We started from a nanobody of 123 residues, modelled with all three CDR loops and part of its framework against a PAAR domain-containing protein from Comamonadaceae. Nothing was measured in a lab: the structures were computed, and each effect was judged from the predicted interface.

The target, possibly a single domain of that protein, was: MRDADNRRVVRLGDPTDHHGNVITALDFIVQGIAVAAEDCMTWFPKCKGSFRILTLRVGRKHMGKTIAYEGDLTECGARLISTLRA

The starting nanobody was: EVQLVESGGGLVQPGGSLRLSCAASGFSFYDPLEYWVRQAPGKGLEWVSEINLITGITKYADSVEGRFTISRDNAKNTLYLQMNSLRPEDTAVYYCAKVYVLSLSSNQHEESRGQGTLVTVSS

A model of the two together, with the target as the first chain:
Amino acid sequence: MRDADNRRVVRLGDPTDHHGNVITALDFIVQGIAVAAEDCMTWFPKCKGSFRILTLRVGRKHMGKTIAYEGDLTECGARLISTLRA
Amino acid sequence: EVQLVESGGGLVQPGGSLRLSCAASGFSFYDPLEYWVRQAPGKGLEWVSEINLITGITKYADSVEGRFTISRDNAKNTLYLQMNSLRPEDTAVYYCAKVYVLSLSSNQHEESRGQGTLVTVSS
């Protein structure tokens, strides 16, 4: 699943570029793993910090939440990285 | 609520090995992440290793990479840390920690940390 700019959807467990991990997700499944959206949480064990996913633009929604794609940011400015396979 | 119990710590000589265990109990909806932290005497908490239970990817602090291995036995709901080539600077109280979700329809998450197990590396 990709958006209009060919960005891969972000899912539960996906990393950030600040060594965080996506730890919450919606009940929408892509390739066997739940999809993340705005307000889903990331966690940084090193700093014991949690940060919400921010979606940068209008896009596909699930249950009122905009789906997250690679390159979207968290509250702390970390960038999401997708592990979706082609 | 999830409870964690560490075990396997002790006194070892430099160059020795230990395997720490972390048995988890209690309810969670799913468990995306488990990790080890340590606290040396008079120091803050240092992140040591993590395993992403969704992707299977493991990560290590530079200070332990190549010497420590994180693993999990899903049937026993138990996290492990195999520590090889131990050094005096590895002396610390080791804690396992788990981030988990109680409800699928919530963006809320919880973190549990065990009581710790002491590892002393001394000649």

Numbering ran sequentially along each chain, without an antibody scheme. The binder's CDR1 lay across target Leu12, Ile23, Trp43 and Pro45, while CDR2 made hydrogen bonds to target Gly13 and Asn21. CDR3 covered target Ile23, Met41 and Trp43 and reached out to Asp27 and Asp39. Each variant carried one replacement in the best design so far, which I'll call the template.

The first replacement was H109F, in CDR3, where the histidine had rested against target Ile23 and Met41. Its predicted effect on binding, judged against the template, was an improvement, and it was carried forward. Phe109 kept those partners and added target Thr24, Trp43 and Ser50. A slightly larger, nonpolar ring probably suited this mostly hydrophobic patch better than a polar imidazole did.

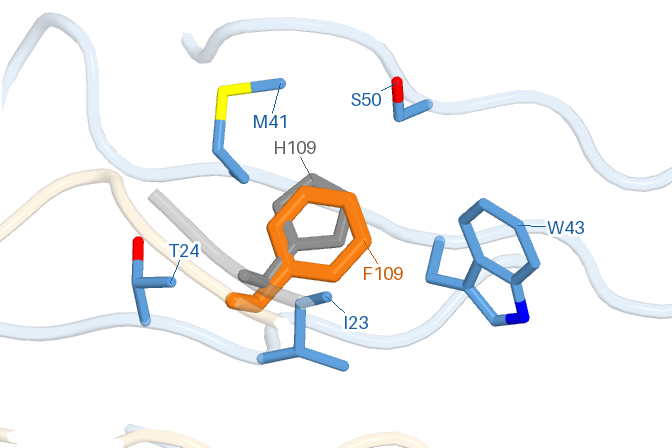
H109F is shown with the old side chain in gray, the new one in orange, and target Ile23, Thr24, Met41, Trp43 and Ser50 in blue. These views use one predicted model apiece and draw its polar contacts as dashes; the discussion ignores those that don't recur across predictions.

S106T added a methyl group to a CDR3 serine that only grazed target Thr24. Once it was in the sequence, predicted affinity was essentially unchanged, and the template kept serine. Threonine brushed Thr24 just as lightly, so the methyl apparently found little to do. Elsewhere, binder Asn52 stopped packing against target Gly13.

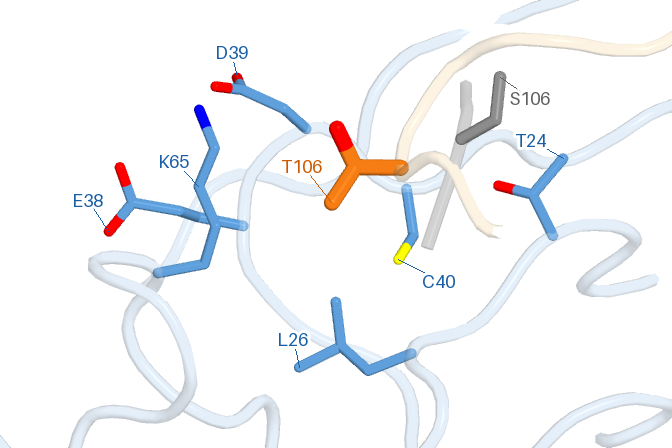
S106T is shown with target Thr24, Leu26, Glu38, Asp39, Cys40 and Lys65.

N52D took us to CDR2, where the asparagine lay against target Gly13 and hydrogen-bonded to its backbone and to target Asn21. So, this variant versus the template: it was predicted to bind far more weakly, and was dropped. No reliable pose emerged, leaving us to reason from chemistry. Aspartate has nearly the same shape, but it is charged and lacks the amide hydrogen-bond donor, which the site probably needed.

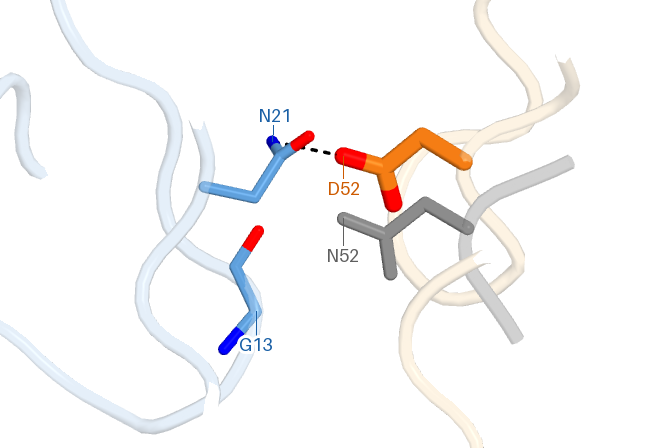
N52D is shown with target Gly13 and Asn21.

I54L moved a branch point in the side chain that sat among target Leu12, Gly13 and Ile33. The prediction for I54L: a much worse binder, so isoleucine stayed. The variant could not be placed with confidence. Since the two residues match in size and are similarly hydrophobic, I suspect that shape made the difference.

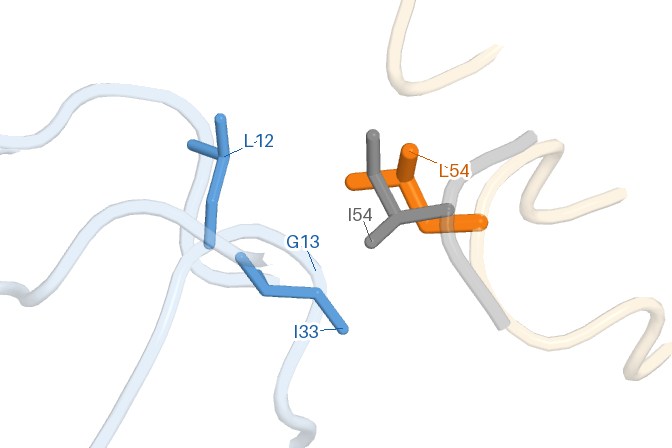
I54L appears beside target Leu12, Gly13 and Ile33.

V99F put a ring in place of the CDR3 valine that touched target Ile23 and Trp43. In the modelling, this variant behaved as a severely compromised binder and was set aside. It gave no trustworthy pose to inspect, but a space that accommodated valine may have been too tight for phenylalanine.

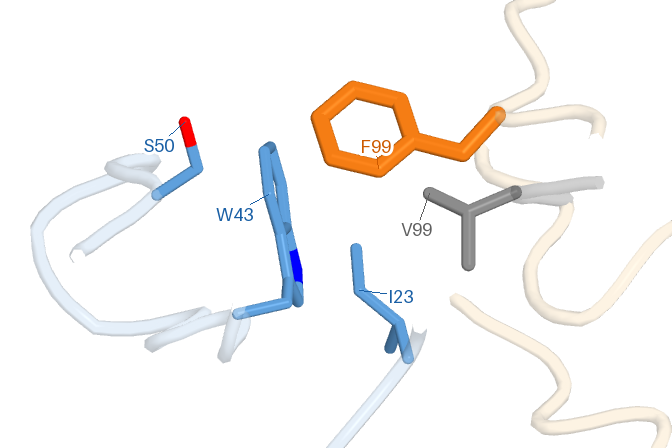
V99F appears with target Ile23, Trp43 and Ser50.

L104N put a polar group where a CDR3 leucine had leaned on target Asp27. Its computed effect on binding was about neutral, and leucine remained. Asn104 only skimmed target Ala25 and Asp27, which suggested that the leucine's packing had contributed little.

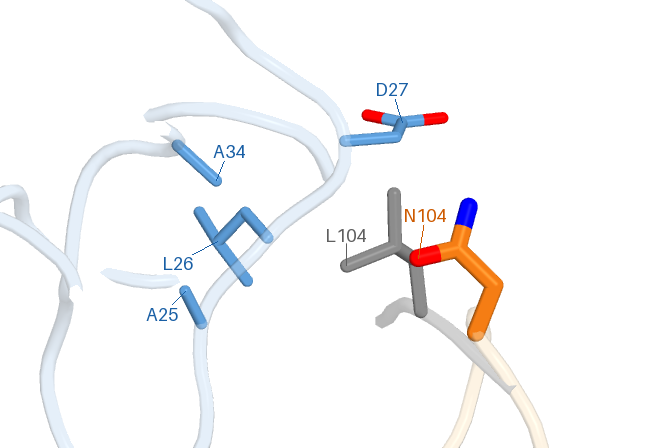
L104N is drawn with target Ala25, Leu26, Asp27 and Ala34.

E50S shortened the CDR2 residue whose carboxylate hydrogen-bonded to target Asn21. With serine in place, expected affinity was far lower, so we kept glutamate. The binding arrangement became uncertain. Serine can form hydrogen bonds too, but it was probably too short to reach that partner.

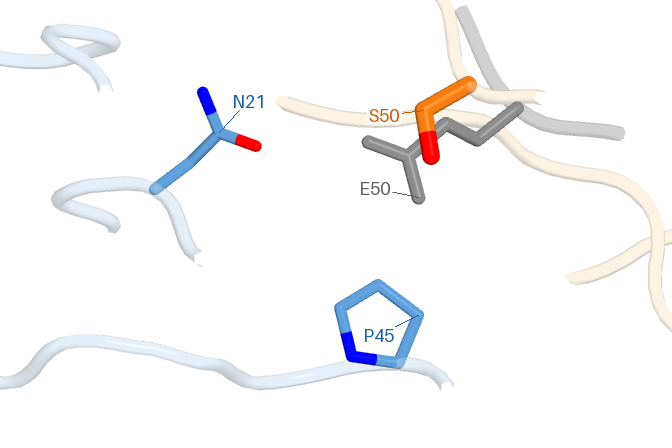
E50S is drawn with target Asn21 and Pro45.

E111V replaced a different glutamate, in CDR3, which lay against target Trp43 and formed a salt bridge with target Lys48. So how did it compare with the template? The two were predicted to bind about equally, and the template stood. Val111 kept the Trp43 contact without the salt bridge. That charge pair seemed dispensable, as salt bridges often are when water competes for the charges.

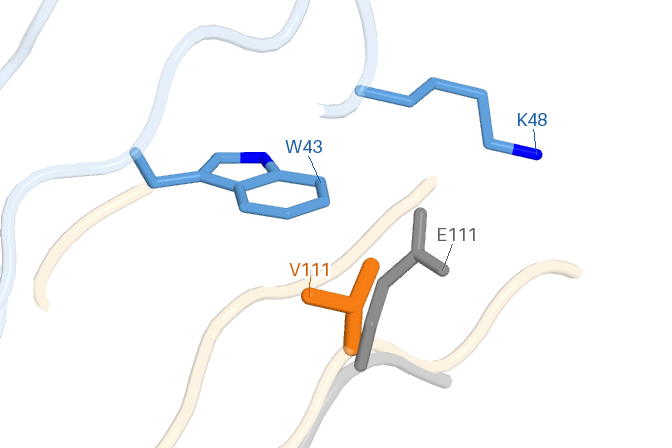
E111V is shown beside target Trp43 and Lys48.

Y35F removed the hydroxyl from a CDR1 tyrosine that hydrogen-bonded to target Trp43 and rested on target Pro45. The computed verdict: a worse binder, which was not kept. Phe35 touched Trp43, but the hydrogen bond and the Pro45 contact were gone, and binder Leu33 lost touch with target Asn21. The hydroxyl likely helped to position the ring as well as supplying a bond.

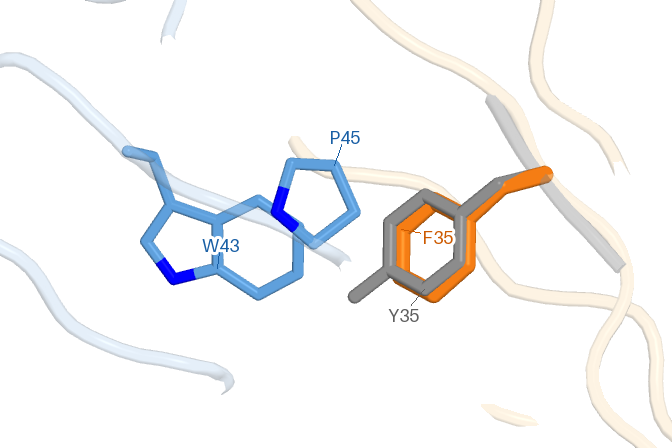
Y35F is shown beside target Trp43 and Pro45.

L33Y enlarged that nearby leucine, which in the current template sat against target Asn21 and Pro45. The variant behaved as a badly impaired binder in the prediction and was discarded. No dependable pose was found; the long, rigid tyrosine may simply have crowded the site.

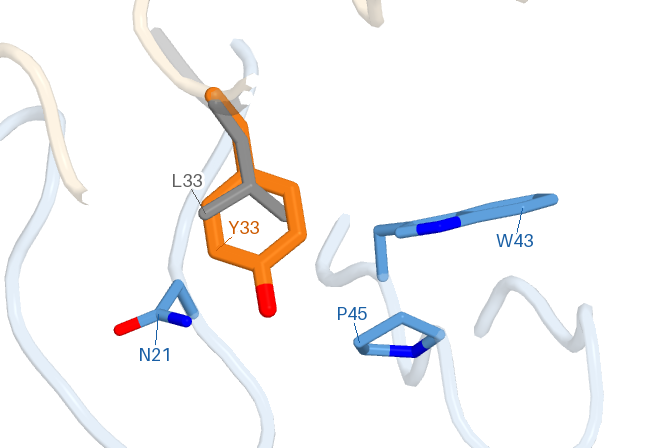
L33Y appears with target Asn21, Trp43 and Pro45.

L33Q gave the same position, next to target Asn21 and Pro45, a flexible polar side chain. Its predicted effect was a reduction in binding, though a smaller one than with tyrosine, and leucine stayed. Gln33 held on to Pro45 but lost Asn21, while binder Asn107 gained a hydrogen bond to target Thr24. Together, the two variants suggested a preference for a medium-sized nonpolar residue.

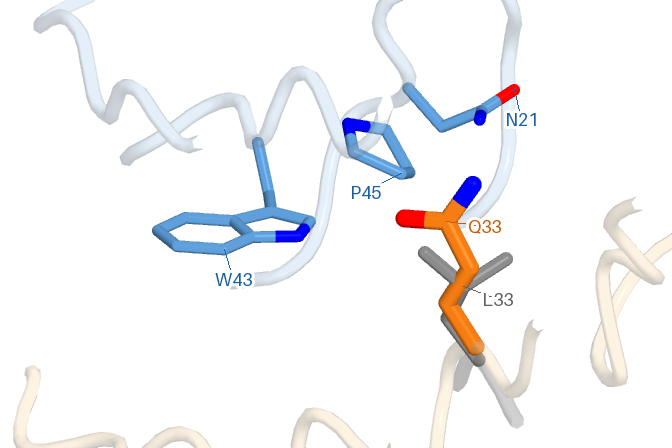
L33Q appears with target Asn21, Trp43 and Pro45.

E111W returned to the glutamate that met target Trp43 and Lys48. Once tryptophan was in the sequence, modelled affinity fell sharply, and the variant was left behind. Its placement was too uncertain to read contacts from. Because valine had removed the charge without evident harm, the bulk of the indole was the likelier problem.

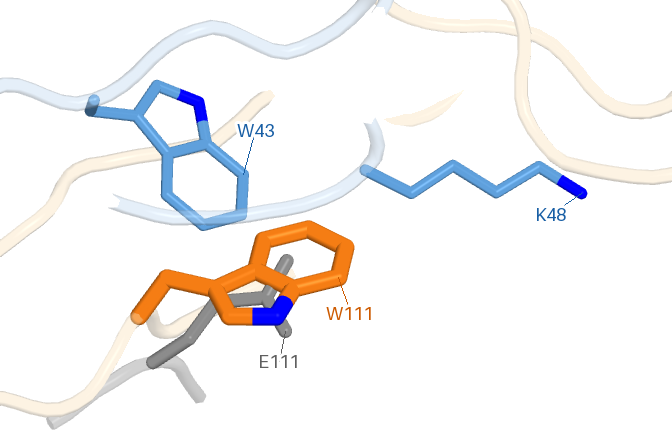
E111W is drawn with target Trp43 and Lys48.

N52Y put an aromatic ring in place of the asparagine that linked target Gly13 and Asn21. Set against the template, this variant was predicted to bind much more weakly, and asparagine was retained. There was no convincing pose. With both a similarly sized acid and a large ring faring badly, the site appeared to need a compact, neutral amide.

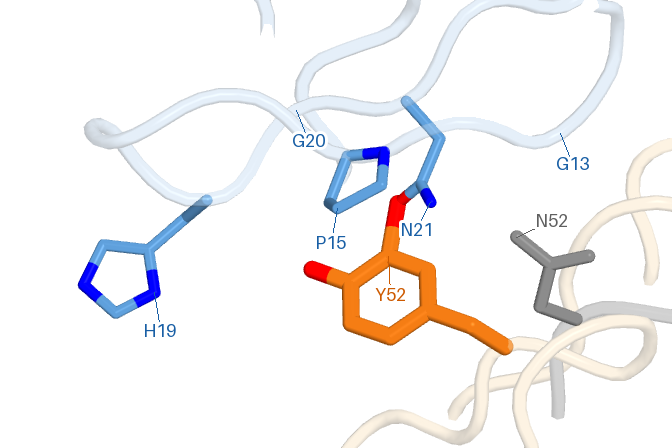
N52Y is drawn with target Gly13, Pro15, His19, Gly20 and Asn21.

S105P changed a CDR3 serine whose backbone hydrogen-bonded to the backbone of target Ala25. The prediction for S105P: a better binder, which became the template, with Phe109 still in place. Pro105 settled against target Leu26 and Asp27. Binder Leu104 gained contact with target Ala25, the backbone of binder Ser106 bonded to target Thr24, and framework Leu45 met target Lys48, which lost its salt bridge to binder Glu111. Proline restricts the backbone, so it may have held the loop in a suitable shape while adding packing of its own.

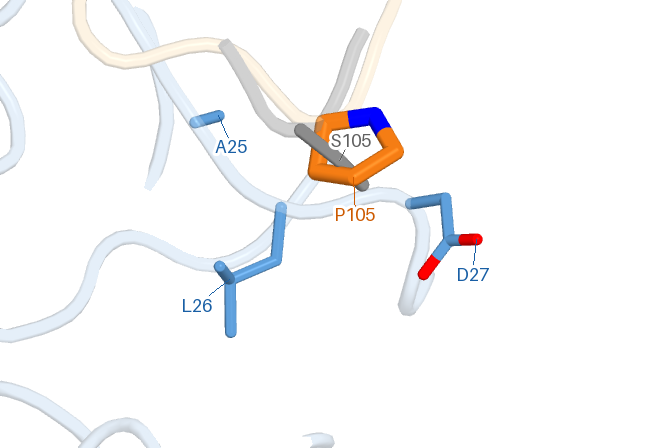
S105P is shown with target Ala25, Leu26 and Asp27.

Y30I exchanged the CDR1 tyrosine resting on target Leu12 for a smaller, aliphatic residue. In the modelling it behaved as an improved binder, and Ile30 joined Pro105 and Phe109 in the template. The isoleucine touched the same Leu12, while binder Asn52 lost its packing against target Gly13, so the contacts did not explain the gain. Perhaps a branched side chain fitted the leucine more closely.

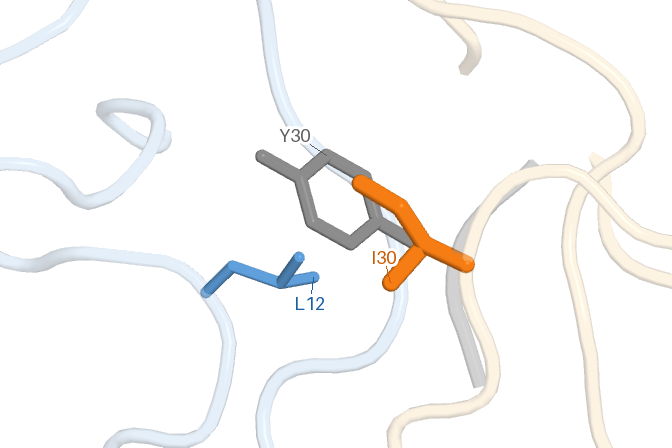
Y30I is shown beside target Leu12.

F109R brought a positive charge to the position where phenylalanine contacted target Ile23, Thr24, Met41, Trp43 and Ser50. The effect on predicted binding was a large reduction, and phenylalanine was kept. The complex could not be modelled reliably, but burying a charge on that patch would probably be costly. This fitted the order here: nonpolar phenylalanine, then polar histidine, then charged arginine.

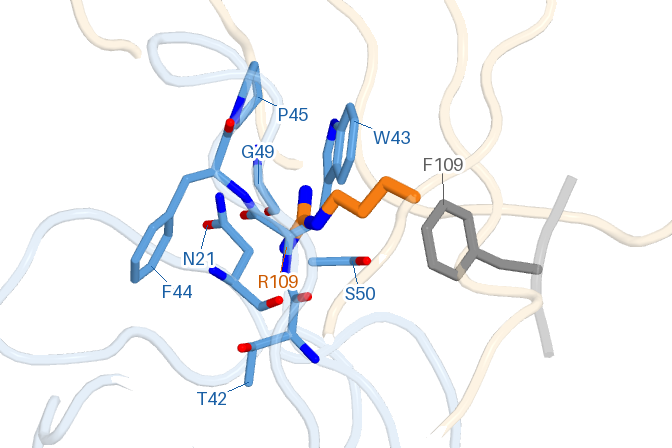
F109R is laid onto the earlier design's pose, with target Asn21, Thr42, Trp43, Phe44, Pro45, Gly49 and Ser50.

P105K put a long, charged side chain where proline lay against target Leu26 and Asp27. Once lysine was there, predicted affinity was far lower, so proline stayed. Despite the prospect of pairing with Asp27, Lys105 found no consistent partner. Binder Ser106 lost its backbone hydrogen bonds to target Thr24 and Ala25, and binder Tyr35 its packing against target Trp43. Binder Asn107 bonded to the backbone of target Asp39, and binder Glu111 regained its salt bridge to target Lys48, evidently without compensating. Lysine may have let the loop slip, providing neither proline's rigidity nor the backbone bond seen with serine.

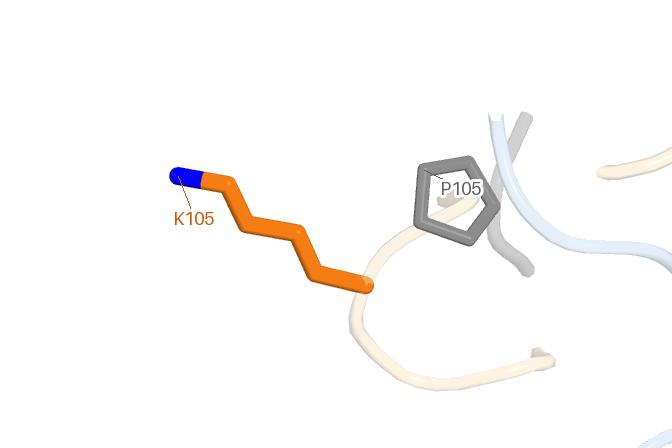
P105K is shown with the old binder laid onto the new pose and no target residue near enough to draw.

The best design overall was therefore Y30I+S105P+H109F. It was predicted to bind far better than the start, although confidence in its modelled interface was only moderate.

Its sequence was: EVQLVESGGGLVQPGGSLRLSCAASGFSFIDPLEYWVRQAPGKGLEWVSEINLITGITKYADSVEGRFTISRDNAKNTLYLQMNSLRPEDTAVYYCAKVYVLSLPSNQFEESRGQGTLVTVSS

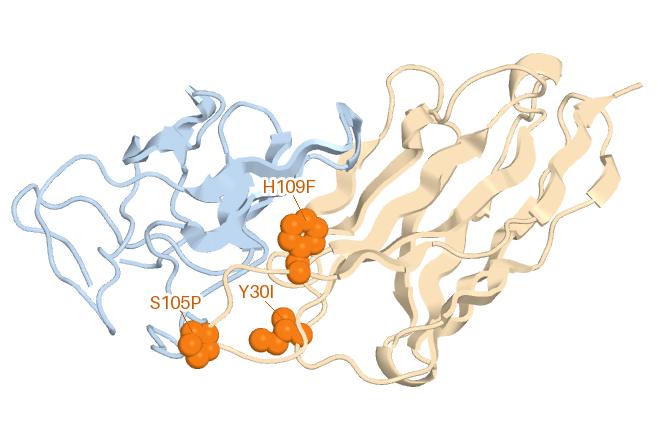
The whole final complex is shown with the target in pale blue, the binder in pale orange, and the side chains of Y30I+S105P+H109F as orange spheres.

So what did this target want from a binder? The predictions favored nonpolar side chains of well-matched shape: Phe109 and a small Val99 over target Ile23 and Trp43, Ile30 and Ile54 at target Leu12, and Leu33 by target Pro45. They favored particular hydrogen-bonding groups too, with Glu50 and Asn52 serving target Asn21, Asn52 also reaching the target's Gly13 backbone, and Tyr35 bonding to target Trp43. In CDR3 they preferred proline at 105, with the loop lying along target Thr24 to Asp27.

Binder positions 104, 106 and 111 each tolerated a modest replacement, and the salt bridge to target Lys48 looked optional. The things to avoid, according to the predictions, were large rings at binder positions 33, 52, 99 and 111, new charges at 52, 105 and 109, a polar residue at 33, altered branching at 54, and trimming away the hydrogen-bonding groups at 35 and 50.